Interviewer: The target is a surface-adhesin protein E-like domain-containing protein from Comamonadaceae: MLRVSLFLALALSGSAAMADWIKVAEASEGKVSHYIDPATLRRMGSLMQVVTLTDYQQAQAISETQRFMSVKMQDEFNCATRSGRHLSLVALAGNMGTGSIVASESAAAPERAIVAGTADEEMWKHVCGEK

The starting design is an 88-residue minibinder: GPSIAENLAYLSRELKEIIKNSGDPDRGKVIEALETVDEVREQIKAAKRIDPDDPEVNRQEAEFKRLEKAIHLRVFVIKHQLNLPDLQ

This is the structural model for those sequences.
């Protein structure tokens, strides 16, 4: 039963490695930066799944007593329809996806159109490529 | 005014709507949800001053803290993914 061995190998490969983030966009005069981890890219027909990261120069208040510095997301882009969605989100206390998890959201958003001039557009262009 | 329980039910529904409308957020409804977060925080503080060990208030506080974090996280992501000016 080879299926069980494959799942175990995937779990081990993801837990300890530092990502090689590629910056794809900035906002708020450089105070917010957006990254993609190209090692996580997965193609499923016209869909591309990827881990992305938003990193904040200034701590963001998540509650009265807790702050975060970055958000890591599992994203899905539709290269055929120019749309995307967040499948899950985690907020982390440290920059660049480091530190403890301070909040998370596991509910996937529905697909949304990629709006021109947004960080979503820059990520979609990078992930889907200009062909 | 609305009770703690009524405000928590509202926030739970609004979180679902914020997630649903992430690509085209209703700015007024997002602002209203954030104001309700502030209101519930004050209501819980007041209830705890009356009875700091009330089990129902403790349950409501736990639910509130989950909703507060989830709402703020989703709003921050939407704001910066869409390059929106200040939502709050």
């Amino acid at each position: 039963m080879l299926r069980v061995s494959l799942f175990l190998a995937l779990a081990l490969s993801g837990s300890a490695a530092m990502a090689d983030w590629i910056k794809v966009a900035e906002a708020s005069e450089g105070k917010v930066s957006h990254y993609i981890d190209p090692a996580t890219l997965r193609r499923m027909g016209s869909l591309m799944q990827v881990v992305t990261l938003t990193d904040y120069q200034q701590a963001q208040a998540i509650s009265e007593t807790q702050r975060f510095m970055s958000v890591k997301m599992q994203d899905e882009f539709n290269c055929a329809t120019r749309s995307g969605r967040h499948l899950s989100l985690v907020a982390l206390a440290g920059n660049m996806g480091t530190g403890s998890i301070v909040a998370s959201e596991s509910a996937a958003a529905p697909e949304r159109a990629i709006v021109a001039g947004t960080a979503d557009e820059e990520m979609w262009k990078h992930v889907c490529g200009e062909k | 005014g609305p009770s703690i329980a009524e405000n928590l039910a509202y926030l739970s529904r609004e979180l679902k709507e914020i997630i649903k409308n992430s690509g085209d957020p209703d700015r007024g409804k997002v602002i209203e949800a954030l104001e309700t977060v502030d209101e519930v925080r004050e209501q819980i503080k007041a209830a705890k001053r009356i009875d700091p060990d009330d089990p129902e208030v403790n349950r409501q506080e736990a639910e509130f803290k989950r909703l507060e974090k989830a709402i703020h996280l989703r709003v921050f992501v939407i704001k910066h993914q869409l390059n929106l000016p200040d939502l709050q």

Where do they meet?

Designer: The binder's third helix lies across the target's strands and neighboring loops, meeting hydrophobic target residues such as Val71, Met73 and Leu89. Its other helices reach target loops at Ala109 and Glu64. Every structure and outcome here is computed, with no experiment behind it.

Interviewer: What does Asn83His do in the binder?

Designer: The calculation strongly disfavors it. Asn83, just beyond the third helix, hydrogen-bonds to the backbone of target Gly117. The bulkier histidine may not fit there, but the variant has no reliable pose to check.

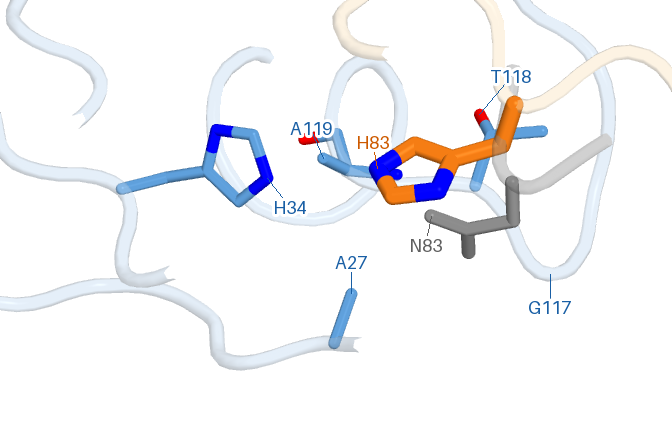
Asn83His near target Gly117, Thr118 and Ala119, with the old side chain gray, the new one orange and target residues blue. In every panel, a dashed line is a polar contact in that particular model; only those that persist from model to model count as bonds in the text.

Interviewer: And Glu68Leu with Ala70Tyr?

Designer: That pair is heavily disfavored. On the third helix, Glu68 rests against target Ser63 and Ala70 grazes target Glu105. Greasier side chains may suit these polar neighbors poorly, though the variant cannot be placed confidently and neither change is isolated.

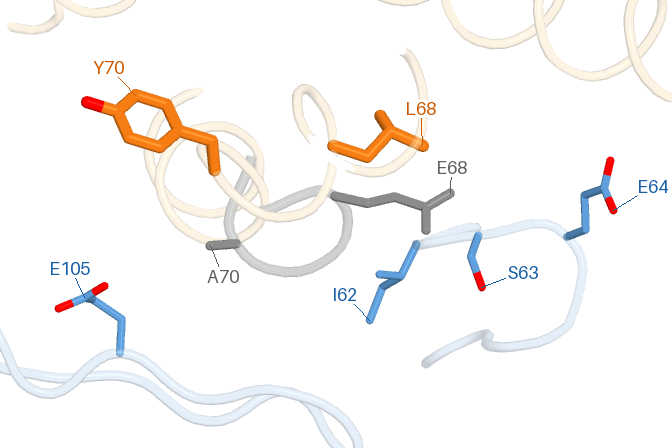
Glu68Leu and Ala70Tyr with target Ser63 and Glu105.

Interviewer: What about Phe76Ser?

Designer: It is favored and becomes the incumbent, the design that further changes build on. The ring lay against target Gln60 and Phe68, whereas serine only brushes them and target Tyr56. Some packing elsewhere is lost, but binder Lys69 gains a hydrogen bond to the backbone of target Val102, and binder Ala70 and Arg74 settle against target Glu105. Removing bulk may let the helix seat better.

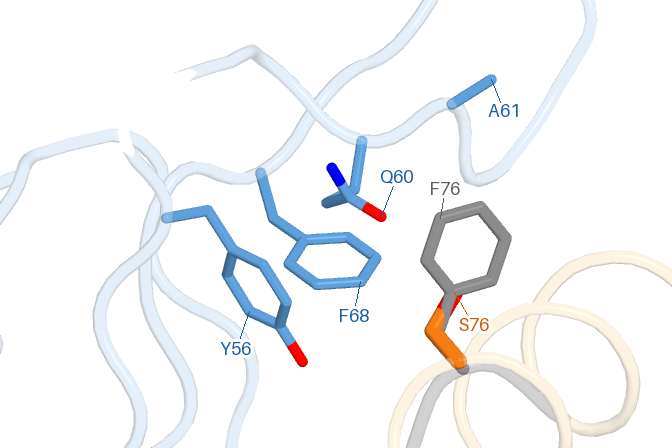
Phe76Ser with target Tyr56, Gln60 and Phe68.

Interviewer: How does Ala70Asn with Val77Leu fare?

Designer: It is disfavored by a wide margin. Asn70 loosens the contact with target Glu105, Leu77 trades target His86 for Met73, and binder Leu73 loses target Leu89 and Ala91. Either larger side chain could be displacing the helix.

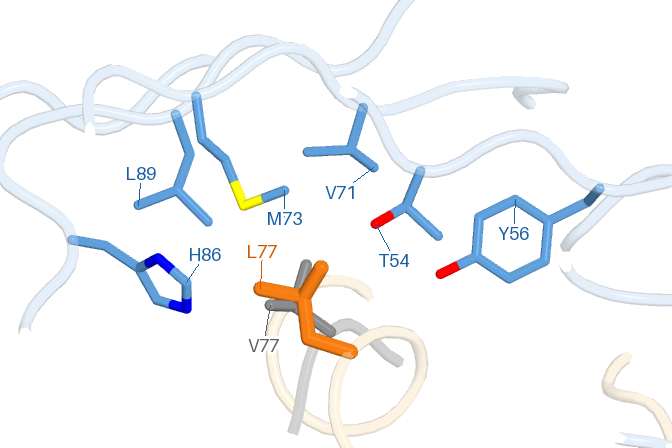
Val77Leu among target Val71, Met73, His86 and Leu89.

Interviewer: And Asp24Lys with Gln81Phe?

Designer: The calculation favors this variant, so both changes join Ser76 in the incumbent. Gln81 hydrogen-bonded to target His86 and lay against target Arg112 and Asp120. Phenylalanine gives up that bond but nestles among target His34, Met73, His86 and Asp120, its backbone bonding to those of target Ala119 and Asp120. Binder Ser76 also gains a hydrogen bond to target Tyr56. Loop position 24 makes no lasting contact either way, so the ring is the likelier contributor, though this variant cannot separate them.

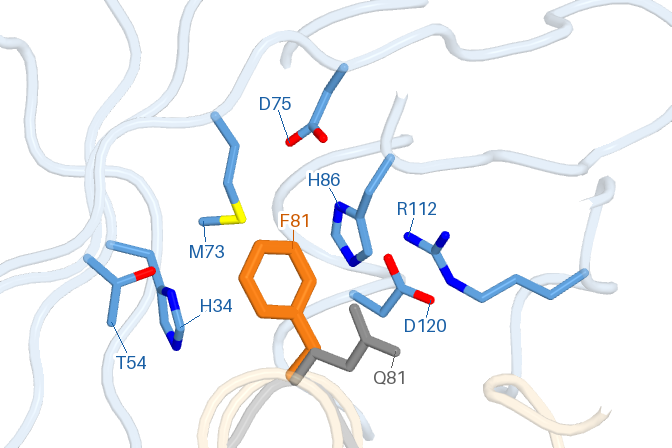
Gln81Phe among target His34, Met73, His86 and Asp120.

Interviewer: What happens with Gly23Glu and Val77Trp?

Designer: They are strongly disfavored. Glu23, in a loop, leans on target Arg112, which glycine only skimmed. Trp77 reaches that arginine too, but abandons valine's contacts with target Val71, Met73 and Leu89. Both larger replacements at 77 suggest limited room, although each comes with another change.

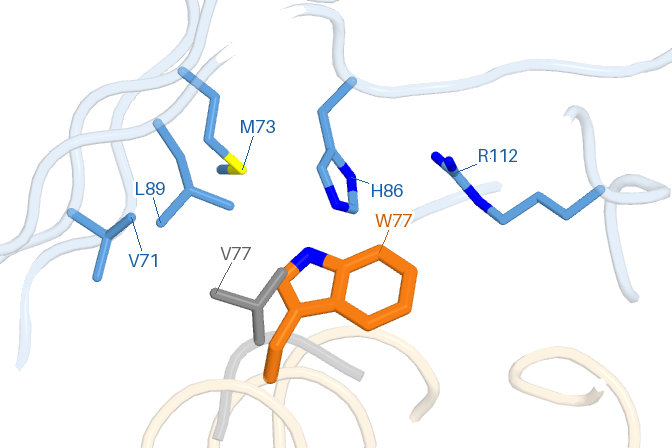
Val77Trp with target Val71, Met73, His86, Leu89 and Arg112.

Interviewer: And Phe81Met?

Designer: The calculation sharply disfavors it. Methionine holds none of phenylalanine's contacts steadily, and distant hydrogen bonds from binder Lys69 and His72 disappear. A flexible hydrophobic chain apparently cannot stand in for the flat ring.

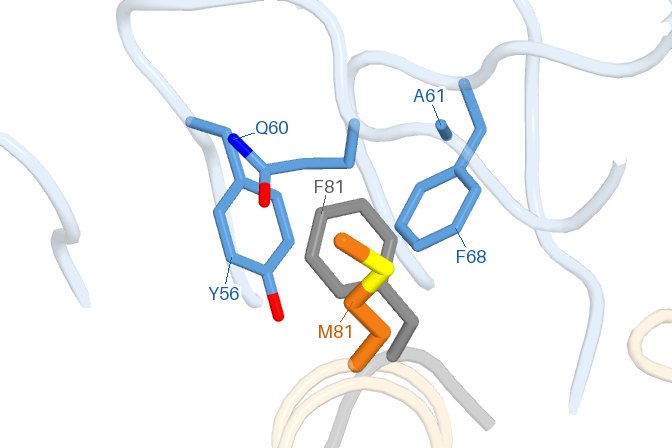
Phe81Met, with the old binder laid onto the new pose, near target Tyr56, Gln60 and Phe68.

Interviewer: What does Leu73Gly do?

Designer: It is heavily disfavored. Leu73, on the third helix, sits against target Val71, Leu89, Ala91 and Glu105. With glycine, no dependable pose emerges. Lost packing and a floppier helix are both plausible causes.

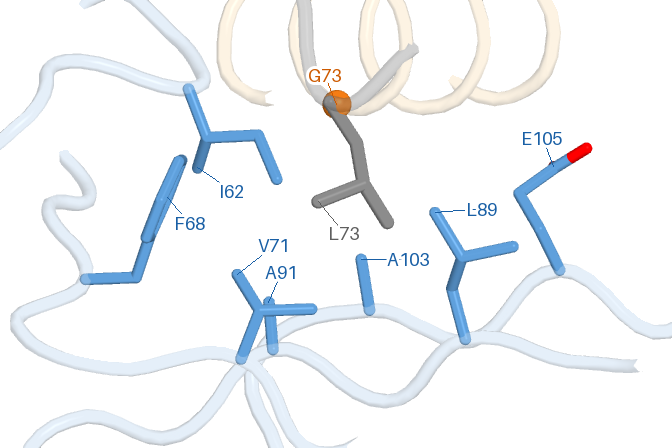
Leu73Gly, laid onto the earlier design's pose, with target Val71, Leu89 and Ala91.

Interviewer: And Leu73Ala?

Designer: It too is strongly disfavored, again without a trustworthy pose. Alanine suits helices well, so the shared problem is probably losing leucine's reach into the hydrophobic patch.

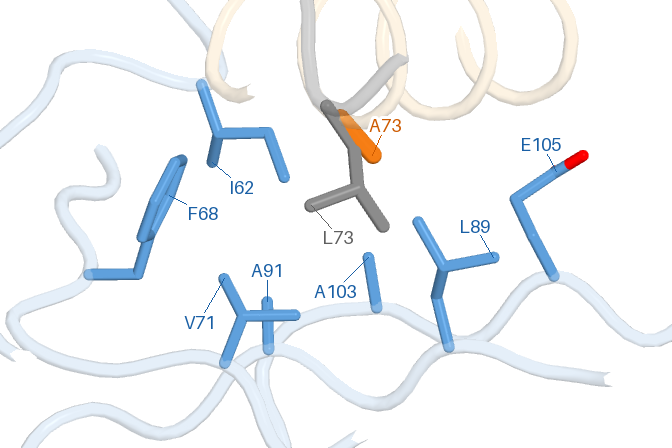
Leu73Ala, laid onto the earlier design's pose, with target Val71, Leu89 and Ala91.

Interviewer: What about Leu73Val with Leu82Asn?

Designer: The calculation greatly disfavors them. Val73 keeps target Leu89 but swaps its other partners for target Ile62 and Phe68, suggesting a shifted fit. Leu82 only brushed target Thr118 and Asp120, and asparagine brushes just the former. The blame cannot be apportioned.

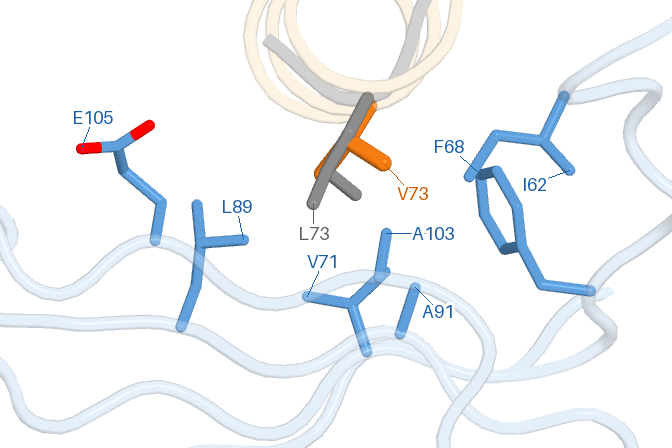
Leu73Val with target Ile62, Phe68, Val71 and Leu89.

Interviewer: How about Lys45Val?

Designer: The calculation is essentially indifferent, and the incumbent stays. Lys45, on the second helix, forms a salt bridge with target Glu64, while valine makes no lasting contact. That bridge seems dispensable, perhaps because water competes for the charges.

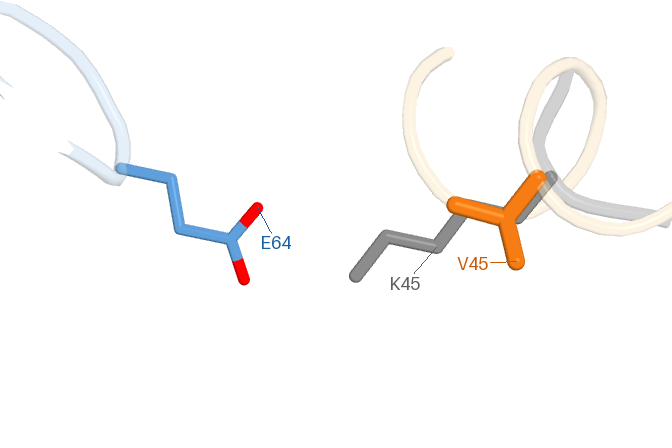
Lys45Val with target Glu64.

Interviewer: And Glu68Asn?

Designer: This is strongly disfavored. Glutamate rested on target Ser63, while the shorter, neutral asparagine only grazes it and target Ile62. Binder His72 also loses its hydrogen bond to that isoleucine's backbone. Glutamate may help position the helix against this loop.

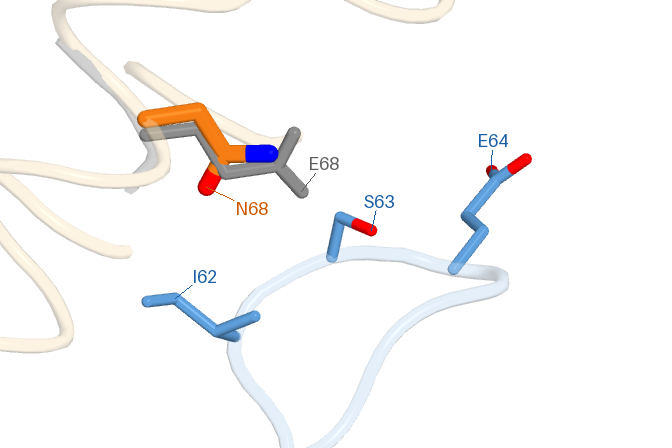
Glu68Asn with target Ile62, Ser63 and Glu64.

Interviewer: What comes of Leu73Val with Phe81Asp?

Designer: The pair is disfavored by a large margin. Val73 again shifts toward target Ile62 and Phe68. Asp81 gains a salt bridge to target Arg112, but loses most of the ring's packing and sits near target Asp120, whose like charge probably repels it. Either change could be costly.

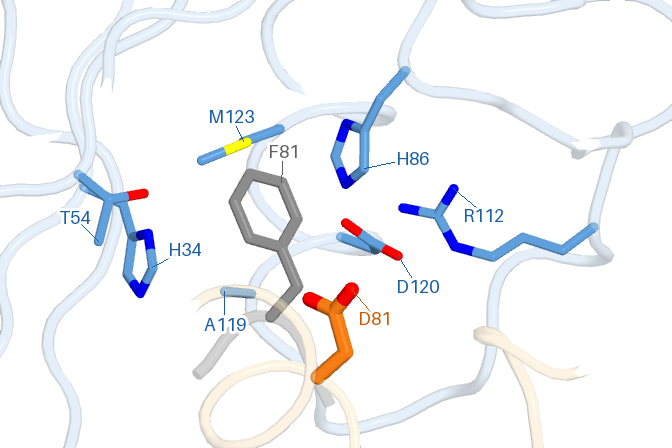
Phe81Asp with target His86, Arg112 and Asp120.

Interviewer: And Phe81Ala?

Designer: The calculation strongly disfavors it. Alanine keeps the backbone hydrogen bonds to target Ala119 and Asp120 but loses the side-chain packing. Since this change comes alone, it argues that the ring itself matters.

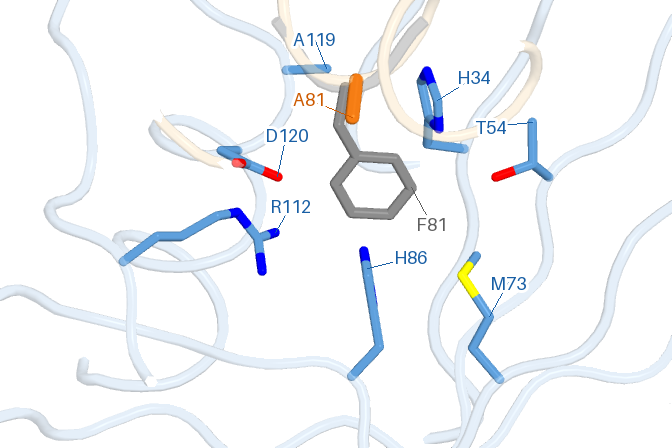
Phe81Ala with target His34, Met73, His86, Ala119 and Asp120.

Interviewer: What about Ile19Tyr with Lys45Arg?

Designer: Together they are heavily disfavored. On the first helix, Tyr19 keeps isoleucine's contact with target Ala109 and adds target Glu105 and Pro110. Arg45 preserves the bridge to target Glu64. Yet binder Lys69, Ala70 and Leu73 all lose some packing, so gains at the edge may unsettle the center.

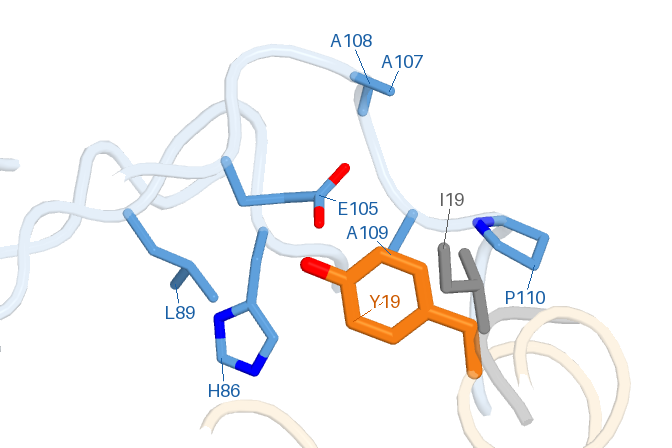
Ile19Tyr with target Glu105, Ala109 and Pro110.

Interviewer: And Glu68Asp with Arg74Phe?

Designer: That variant is sharply disfavored. Asp68 keeps the charge but, like asparagine, scarcely reaches target Ser63. Phe74 still lies against target Leu89 and Glu105, but cannot make arginine's salt bridge to that glutamate or its hydrogen bond to the backbone of target Ala107. Both losses may contribute.

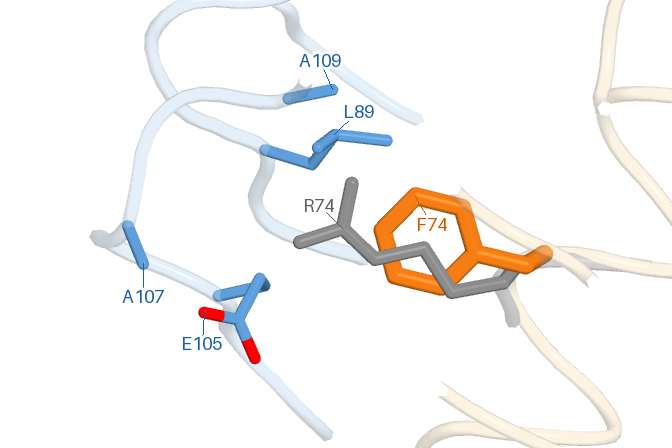
Arg74Phe with target Leu89, Glu105 and Ala107.

Interviewer: Which design is best overall?

Designer: The one carrying Asp24Lys, Phe76Ser and Gln81Phe, which is strongly favored over the start and has a confidently predicted interface: GPSIAENLAYLSRELKEIIKNSGKPDRGKVIEALETVDEVREQIKAAKRIDPDDPEVNRQEAEFKRLEKAIHLRVSVIKHFLNLPDLQ

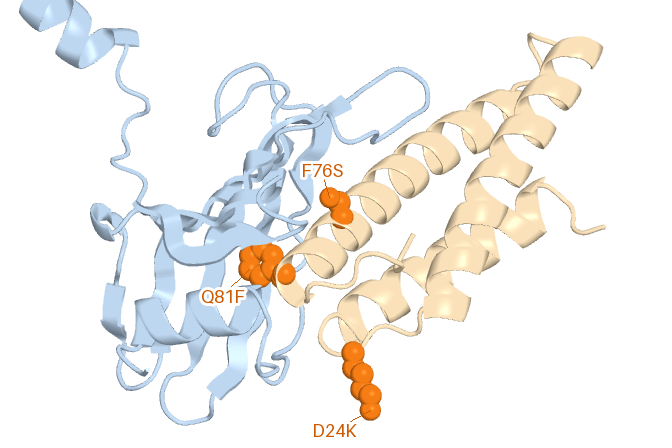
The final complex, with the target pale blue, the binder pale orange and side chains that differ from the start as orange spheres.

Interviewer: What does this target want from a binder?

Designer: The predictions favor a helix whose hydrophobic side chains match the target's strands in size and shape: leucine at binder position 73, an aromatic ring at 81, and probably compact valine at 77. At 76, small, polar serine is preferred to phenylalanine.

Around that core, they favor keeping binder Glu68 and Asn83 beside the target's loops, the hydrogen bond from binder His72 and, less certainly, binder Arg74 facing target Glu105. The salt bridge from binder Lys45 appears optional. They argue against shrinking 73, replacing the ring at 81 with a small or flexible side chain and, on paired changes only, placing an acid at 81 or adding bulk at 19, 70 or 77.